The target is a GNAT family N-acetyltransferase from Eubacteriales.

Target sequence: MTCKGAFIILKIQRLKIENIENIVNWCQDKDADFLTQWAGKGYEYPLTKKQIEDRLSEGAEIFEANLDGRMVGTIEIITRDEETALVGRFVLDTELTGQGLGTKALETFMEYCKVKLGLKKIKLFVFDFNISAYKCYEKCGFTQVETVIRPNGWKAISMEKDITK

Starting minibinder: VASRRAQQFSAVIAWVARQYLKQRARRGGRRRGEARVSRMTRAELLRALTDEDLEEIYEKYMLV

Folding the sequences together gives this model.
């Protein structure tokens, strides 16, 4: 959505400390299985602001997506090399679902990675049962590369996109 | 037939494992170790990992 005037529709920037609480709030209504999938061993249920603050102080690359000055989502570079980043911990404002915002946020994030970070490829995982997320990634141009079985038996689909095109 | 451990060590997991081992070498102050990890083959990466390392990779790096 575009506002007339000087506003930018969607912007990516590094997570601000004052916005950490948004992430906590978006995750509060989720059960422990969601947190395990989304956060992994790096966080404990219940998720707290302090846990995220601590990860930031340790150098975690966590970003926020903003629409007209409102934080609408977050994504993290889990690990990277010079050309490729593995991204995850992608979550959106629960009040804004169904508006194509996930696709827009991820597209803007990939442009940020290409232009600001000099990256050439993005990798991610999505569980096979998360059809909504899988379709969002396909819409963004990701393609399935392989399937990985986690120790708990869950099937994660590895997807990737060359972002230099 | 390759072992289950080797069969499960796919290209994407190997790439993640390389980043994991490079980070470990960096935290240990071993810059030469980081360069060595960058040159490892997939087979060499797998041999350098304990089962605990693989568990941490699955639980800490394979996030959605």
């Amino acid at each position: 959505m575009t506002c007339k005037g000087a506003f930018i529709i969607l912007k990516i920037q590094r997570l601000k400390i004052e916005n950490i609480e948004n992430i906590v709030n978006w995750c509060q209504d989720k059960d422990a299985d969601f947190l395990t999938q989304w956060a992994g061993k790096g966080y404990e249920y219940p998720l707290t602001k302090k846990q995220i603050e601590d990860r930031l102080s340790e150098g975690a690359e966590i970003f926020e997506a903003n629409l007209d000055g409102r934080m609408v989502g977050t994504i993290e570079i889990i690990t990277r090399d010079e050309e490729t980043a593995l991204v995850g911990r992608f979550v959106l404002d629960t009040e804004l679902t169904g508006q194509g915002l996930g696709t827009k946020a991820l597209e803007t994030f990939m442009e940020y990675c290409k232009v600001k970070l000099g990256l050439k490829k993005i990798k991610l995982f999505v569980f096979d049962f998360n059809i909504s997320a899988y379709k969002c990634y396909e819409k963004c141009g990701f393609t399935q590369v392989e399937t990985v079985i986690r120790p708990n038996g869950w099937k994660a689909i590895s997807m990737e996109k060359d972002i230099t095109k | 037939v390759a072992s289950r451990r080797a069969q499960q060590f796919s290209a994407v997991i190997a790439w993640v494992a390389r980043q994991y081992l490079k980070q470990r070498a960096r935290r240990g102050g071993r810059r030469r170790g980081e360069a060595r990890v960058s040159r490892m083959t997939r087979a060499e990466l797998l041999r350098a990992l304990t089962d605990e390392d693989l568990e941490e990779i699955y639980e800490k790096y394979m996030l959605v």

All structures and binding effects here are predicted by computer, and none was measured in a laboratory.

## Step 1: Two valines

The binder's Tyr61 rests against target Ile78 and Thr79, and its Leu63 against target Ala39 and Arg89. What do Tyr61Val and Leu63Val do?

Predicted affinity decreases. Both valines sit near target Phe125, and binder Met62 loses its hold there, suggesting that the tail slips out of register. The starting design remains the incumbent, the base for each step until a variant outranks it.

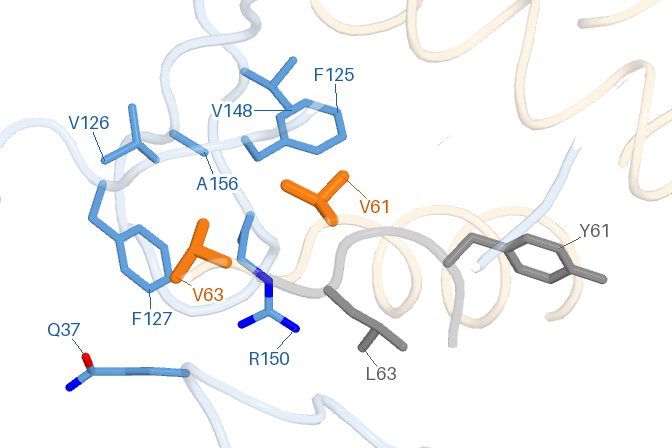
Leu63Val and Tyr61Val near target Gln37, Phe125 and Arg150, with the old binder laid onto the new pose, old side chains gray, new ones orange and target residues blue. The close-ups each come from a single predicted structure, whose polar contacts are dashed; the text counts only contacts that most of the models share.

## Step 2: A more polar tail

Binder Ala11 grazes target Glu146, while Val64 lies against target Gln37, Phe125, Val126 and Phe127. How do Ala11Phe, Tyr61His, Leu63Gln and Val64Glu fare?

The variant ranks worse. His61 keeps the tyrosine's partners, and Glu64 hydrogen-bonds to target Asn130 but leaves Phe125. The contacts identify no clear culprit.

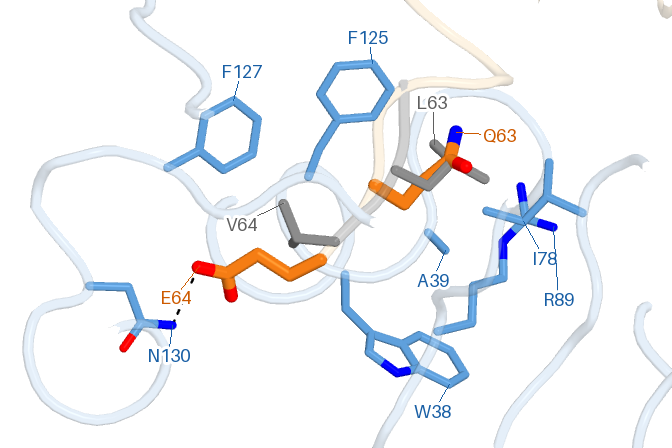
Val64Glu and Leu63Gln near target Ala39, Arg89, Phe127 and Asn130.

## Step 3: Positions 62 and 64

Binder Met62 touches target Phe125 and Val148, and Val64 makes backbone hydrogen bonds with target Gln37 and Arg89. What follows from Met62Val and Val64Pro?

This pair is predicted to bind more tightly and becomes the incumbent. Val62 meets target Phe125 and Arg150, while Pro64 keeps the Arg89 bond and touches Gln37 and Phe127. Both residues restrict backbone motion, so a stiffer tail may explain the gain.

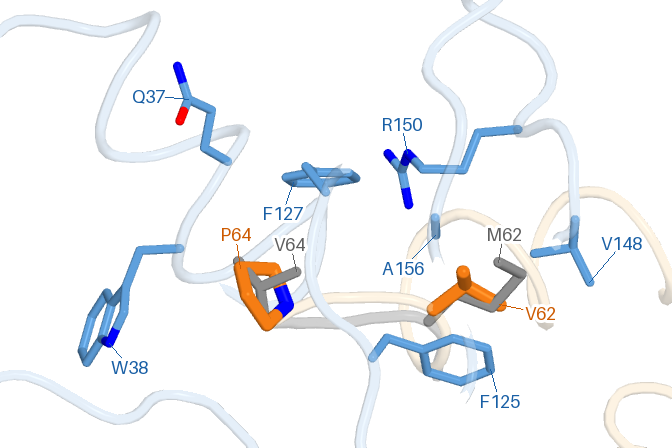
Val64Pro and Met62Val near target Gln37, Phe125, Phe127 and Arg150.

## Step 4: Two helices

Binder Gln19 touches target Thr79 and Arg80, Lys22 brushes Glu82, and Tyr58 meets Arg150 and Pro151. What about Gln19Glu, Lys22Leu, Tyr58Ser and Tyr61Lys?

The predicted loss is large, and no reliable pose emerges. Removing two aromatic rings while adding negative charge near target Asp81 could be responsible.

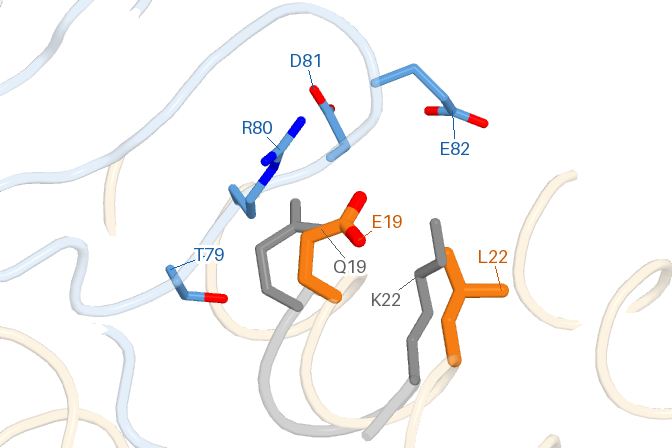
Gln19Glu and Lys22Leu near target Thr79, Arg80, Asp81 and Glu82.

## Step 5: Around the tryptophan

Binder Trp15 spans target Thr79, Arg80, Asp81, Thr84, Leu86 and Lys123, hydrogen-bonding to Asp81. How does Trp15Tyr fare alongside Ala11Asn, Gln19Arg and Leu63Ile?

The result is a poorer predicted binder. Tyr15 retains only target Thr84 and Lys123, although Arg19 reaches Asp81. The smaller ring probably cannot cover the tryptophan's broad site.

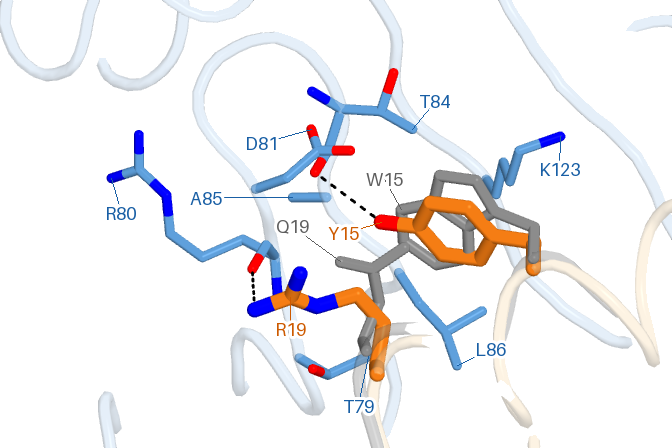
Trp15Tyr and Gln19Arg near target Asp81, Thr84, Leu86 and Lys123.

## Step 6: Positions 27 and 61

Binder Arg27 has no lasting target contact, whereas Tyr61 lies on target Ile78 and Thr79. What do Arg27Tyr and Tyr61Val bring?

They bring a predicted loss. Val61 touches target Phe125 in place of the old partners. Since Tyr27 stays off the interface, the missing ring at 61 is the likelier cause.

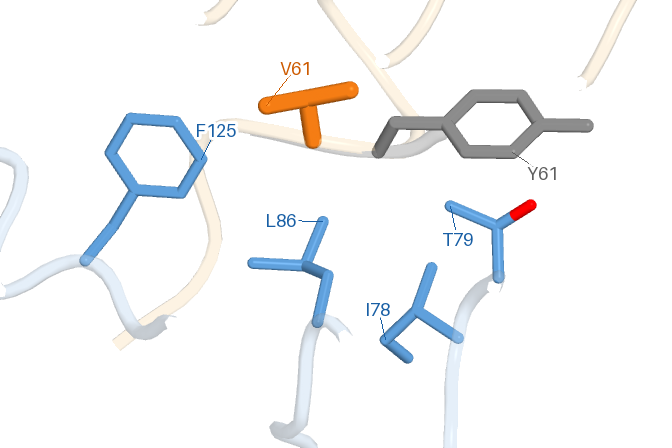
Tyr61Val near target Ile78, Thr79 and Phe125.

## Step 7: Positions 10 and 61

Binder Ser10 hydrogen-bonds to target Glu146. What happens with Ser10Val and, at the Ile78 site, Tyr61Glu?

Predicted binding weakens. Val10 cannot offer a side-chain hydrogen bond, and Glu61 keeps target Ile78 but loses Thr79. A carboxylate is plausibly a poor match for this greasy patch.

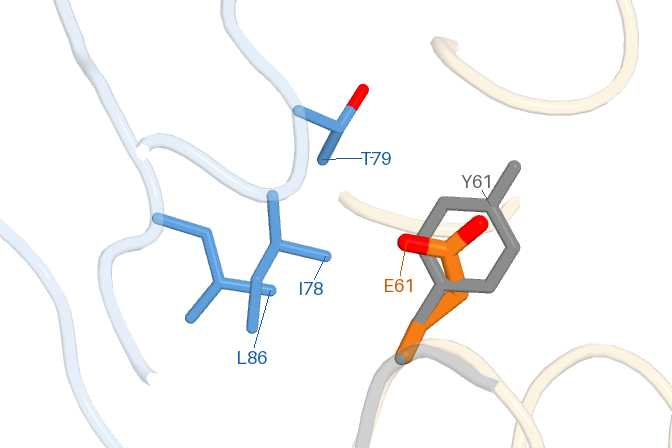
Tyr61Glu near target Ile78, Thr79 and Leu86.

## Step 8: Lysine and phenylalanine

Arg27Lys changes a noncontacting binder residue, and Tyr61Phe removes the hydroxyl from the ring beside target Ile78 and Thr79. Does either matter?

Predicted affinity is essentially unchanged, so the incumbent stays. Phe61 keeps both contacts, suggesting that the ring matters more than its hydroxyl.

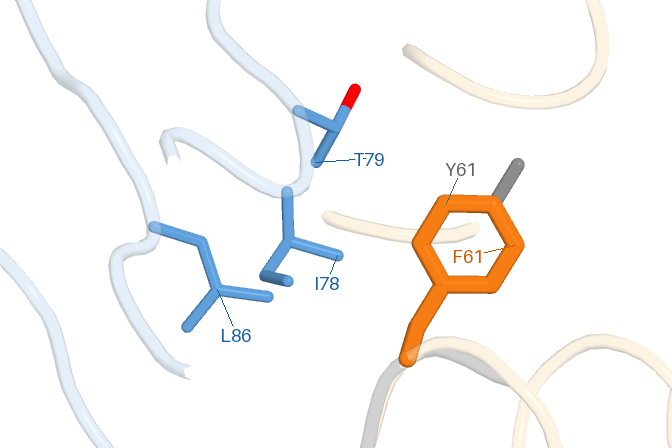
Tyr61Phe near target Ile78, Thr79 and Leu86.

## Step 9: Four scattered mutations

Binder Glu55 forms a salt bridge with target Lys41, Tyr58 touches Pro151, and Pro64 touches Gln37 and Phe127. What comes of Ala11Gly, Glu55Lys, Tyr58Ile and Pro64Asp?

The variant ranks about level and is not kept. Ile58 still covers target Pro151, and Asp64 hydrogen-bonds to Gln37, Asn130 and the Phe127 backbone. These bonds may offset the lost salt bridge and proline rigidity.

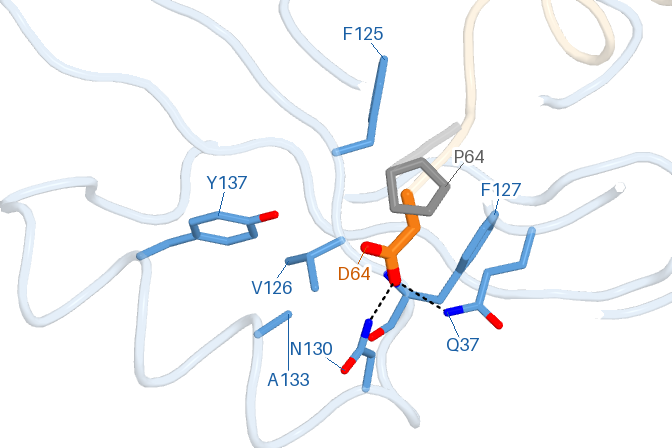
Pro64Asp near target Gln37, Phe127 and Asn130.

## Step 10: Both ends

Binder Arg5 makes no stable contact, Ser10 bonds to target Glu146, Val16 skims Leu86, and Leu63 touches Ala39 and Arg89. What do Arg5Leu, Ser10Asn, Val16Leu and Leu63Gln do?

Predicted affinity increases, making this the new incumbent. Leu5 reaches target Pro151, Leu16 reaches Phe125, and Gln63 hydrogen-bonds to Arg89 and the Ala39 backbone. Binder Gln8 also engages target Val148 and Ile149. Added hydrophobic contact and polar pairing may both help, but no mutation earns sole credit, and Leu63Gln also appeared in the unsuccessful step 2.

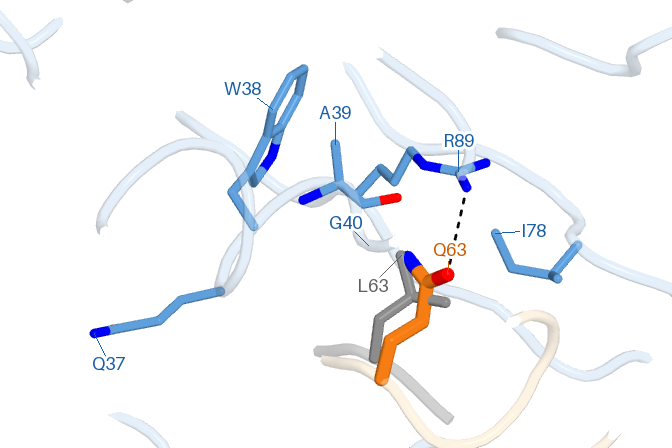
Leu63Gln near target Trp38, Ala39 and Arg89.

## Step 11: Positions 32 and 58

Binder Arg32 has no regular target partner, while Tyr58 now covers target Val148, Arg150 and Pro151. How do Arg32Glu and Tyr58Phe compare?

The prediction hardly moves, and the incumbent stands. Phe58 covers much the same surface, so this hydroxyl also looks dispensable.

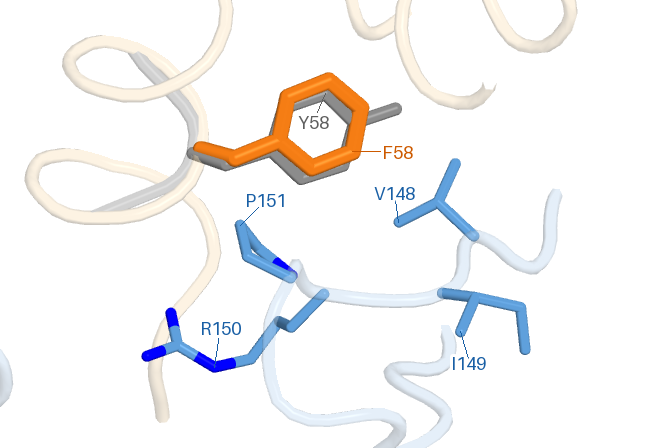
Tyr58Phe near target Val148, Arg150 and Pro151.

## Step 12: Neighbors in the tail

Binder Val62 touches target Phe125 and Arg150, and Gln63 bonds to Ala39 and Arg89. What is the effect of Val62Leu and Gln63Glu?

The pair is predicted to bind more weakly. Glu63 forms a salt bridge with target Arg89, but the Ala39 hydrogen bond disappears, as does binder Pro64's backbone bond to Arg89. The charge pair may not repay this disturbance, and Leu62 could contribute too.

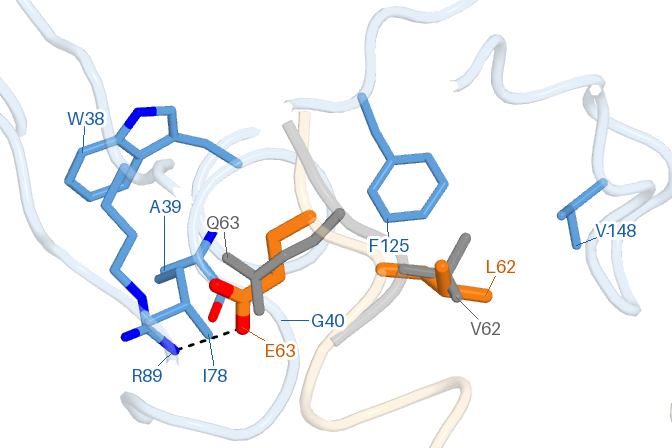
Gln63Glu and Val62Leu near target Ala39, Arg89 and Phe125.

## Step 13: Three glutamates and a leucine

Binder Asn10 touches target Glu146, Gln19 touches Thr79, and Tyr61 now also reaches Leu86. How do Asn10Leu, Gln19Glu, Tyr61Glu and Gln63Glu rank?

They rank far worse. Glu19 sits close to negatively charged target Asp81, and Glu61 retains only Ile78. Repulsion and lost ring contact probably outweigh Glu63's salt bridge with target Arg89.

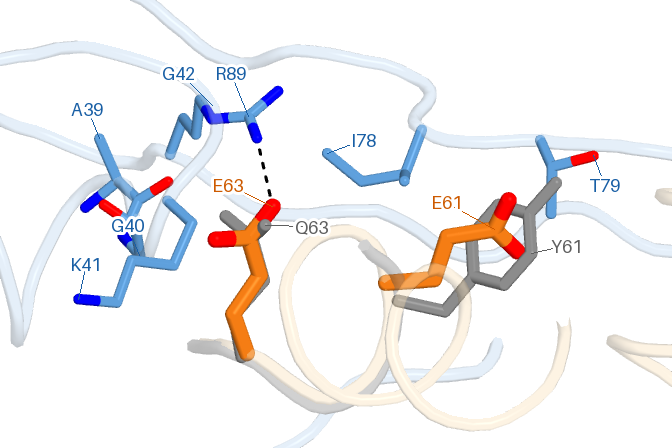
Gln63Glu and Tyr61Glu near target Gly40, Ile78 and Arg89.

## Step 14: Four polar replacements

Binder Leu16 contacts target Phe125, Tyr58 covers Pro151, and Glu59 forms a salt bridge with Arg150. What follows from Leu16Gln, Gln19His, Tyr58Gln and Glu59Asp?

Predicted affinity falls sharply. Gln16 scarcely reaches the target, Gln58 has only a backbone bond to Arg150, and binder Trp15 loses its Asp81 bond. Asp59 pairs with target Lys41 and Arg150, so lost hydrophobic contact is the likelier explanation.

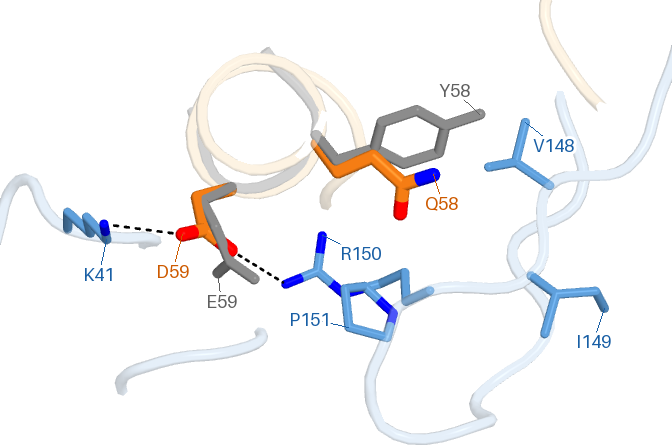
Tyr58Gln and Glu59Asp near target Lys41, Arg150 and Pro151.

## Step 15: Aliphatic swaps

Binder Val12 nestles among target Phe125, Glu146 and Ser158, while Leu49 has no persistent target contact. What about Val12Ile and Leu49Val?

There is no clear predicted change, and neither is kept. Ile12 trades target Ser158 for Lys123, apparently finding room for its extra carbon.

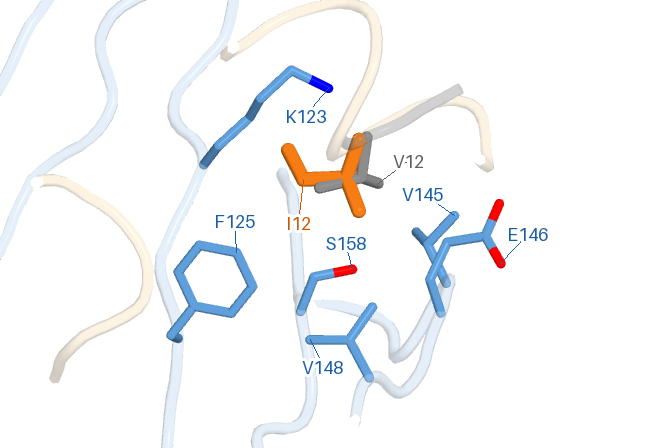
Val12Ile near target Lys123, Phe125, Glu146 and Ser158.

## Step 16: Across three helices

Binder Gln8 bonds to the target's Ile149 backbone, and Leu16, Tyr58 and Glu59 meet Phe125, Pro151 and Arg150, respectively. What do Gln8Met, Leu16Lys, Tyr58Glu and Glu59Asn do?

This is a much poorer predicted binder, with no dependable pose. Placing charges at two hydrophobic contacts while removing polar partners may explain it.

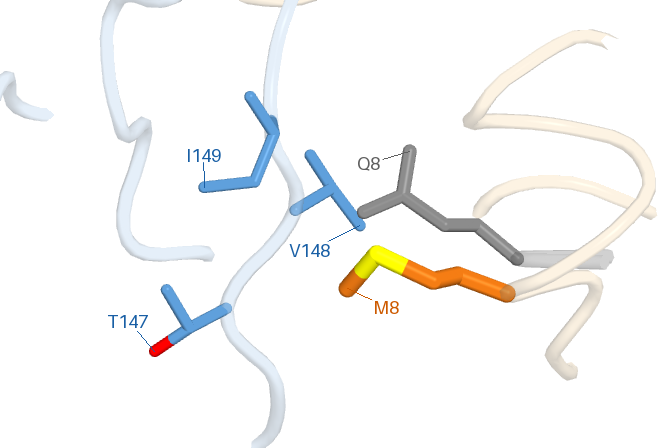
Gln8Met near target Thr147, Val148 and Ile149, with the variant laid onto the earlier design's pose.

## Step 17: Positions 4 and 59

Binder Arg4 bonds to the target's Ile149 backbone, and Glu59 pairs with Arg150. How do Arg4Pro and Glu59Asp fare?

Predicted affinity holds about steady, leaving the incumbent in place. Pro4 has no lasting contact, and Asp59 pairs with target Lys41 instead. Either basic partner seems adequate.

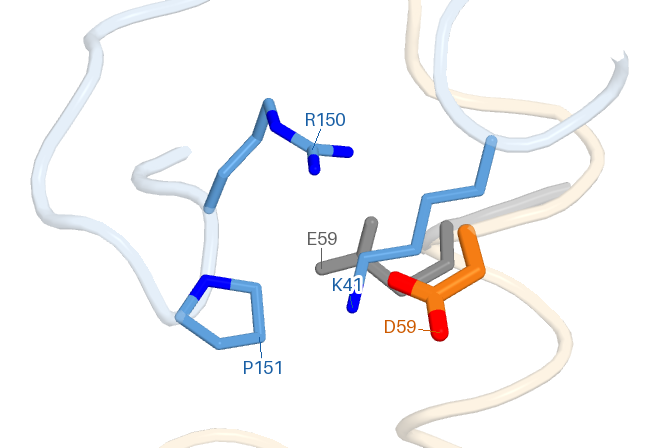
Glu59Asp near target Lys41, Arg150 and Pro151.

## Step 18: Positions 8 and 22

Binder Gln8 lies along target Val148 and Ile149, while Lys22 makes no consistent contact. What happens with Gln8Lys and Lys22Ser?

The variant ranks worse. Lys8 disengages, and binder Leu5 loses target Pro151. The glutamine's amide probably helps fasten the first helix to the target backbone.

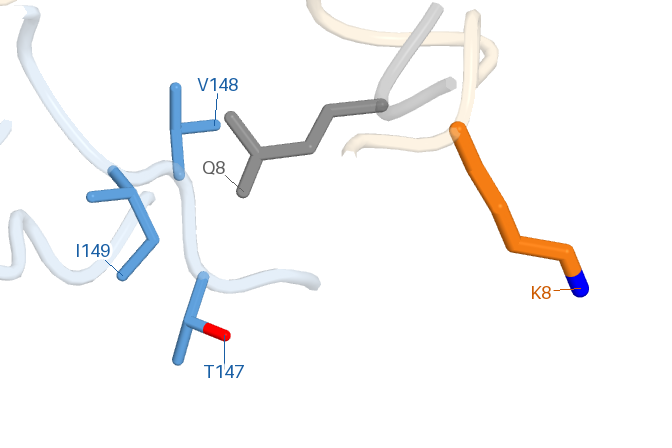
Gln8Lys near target Thr147, Val148 and Ile149.

## Step 19: First helix, second helix and tail

Binder Leu5, Gln8, Gln19 and Gln63 contact target Pro151, Ile149, Thr79 and Arg89, respectively. What comes of Leu5Pro, Gln8Glu, Gln19Thr and Gln63Ala?

A large predicted loss follows. Pro5 and Glu8 lose contact, though binder Gln7 takes over at target Ile149. Ala63 moves to target Phe125 and Phe127, and Pro64 loses its Arg89 bond. Both ends of the binder appear to shift.

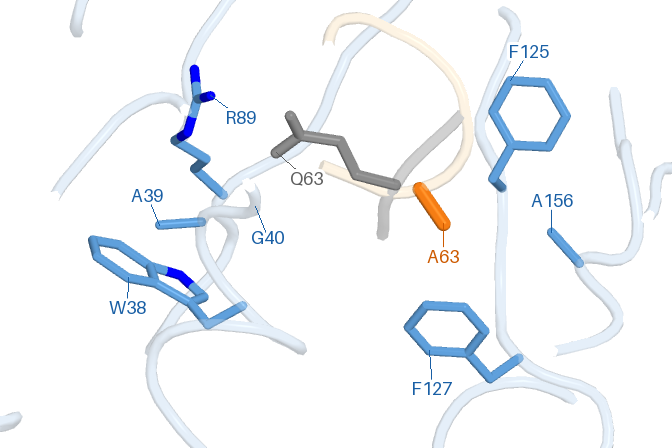
Gln63Ala near target Ala39, Arg89, Phe125 and Phe127.

## What the target wants

The best design comes from step 10. It carries Arg5Leu, Ser10Asn, Val16Leu, Met62Val, Leu63Gln and Val64Pro, and ranks better than the start with a confidently predicted interface.

Final sequence: VASRLAQQFNAVIAWLARQYLKQRARRGGRRRGEARVSRMTRAELLRALTDEDLEEIYEKYVQP

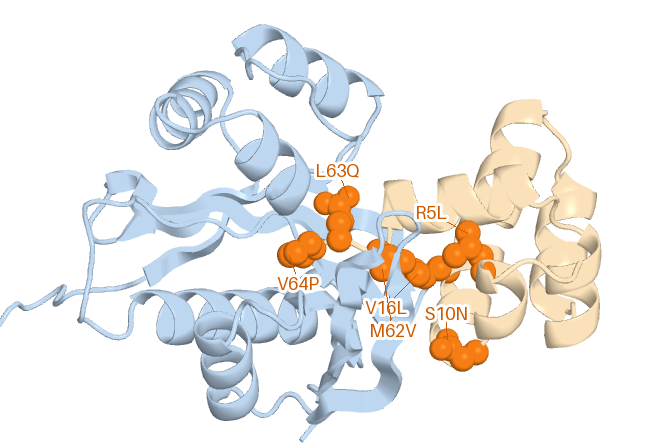
The whole final complex, with the target pale blue, the binder pale orange and side chains that differ from the start as orange spheres.

The predictions favor a hydrophobic framework on the binder: Trp15 between target Asp81, Leu86 and Lys123, tyrosine or phenylalanine at 61 against Ile78, and a bulky hydrophobic residue at 58 over Pro151, which Leu5 also touches. Valine or isoleucine at 12, Leu16 and Val62 surround target Phe125, and Pro64 finishes the tail beside Phe127.

Around this framework, they favor Gln8 at the target's Ile149 backbone, Gln19 beside Thr79, Gln63 between Ala39 and Arg89, and an acid at 59 near Lys41 or Arg150. They disfavor shrinking Trp15 or Tyr61, putting polar or charged side chains at 16 or 58, and placing an acid at 19, 61 or 63. Because every step combines mutations, these position-by-position preferences remain inferences.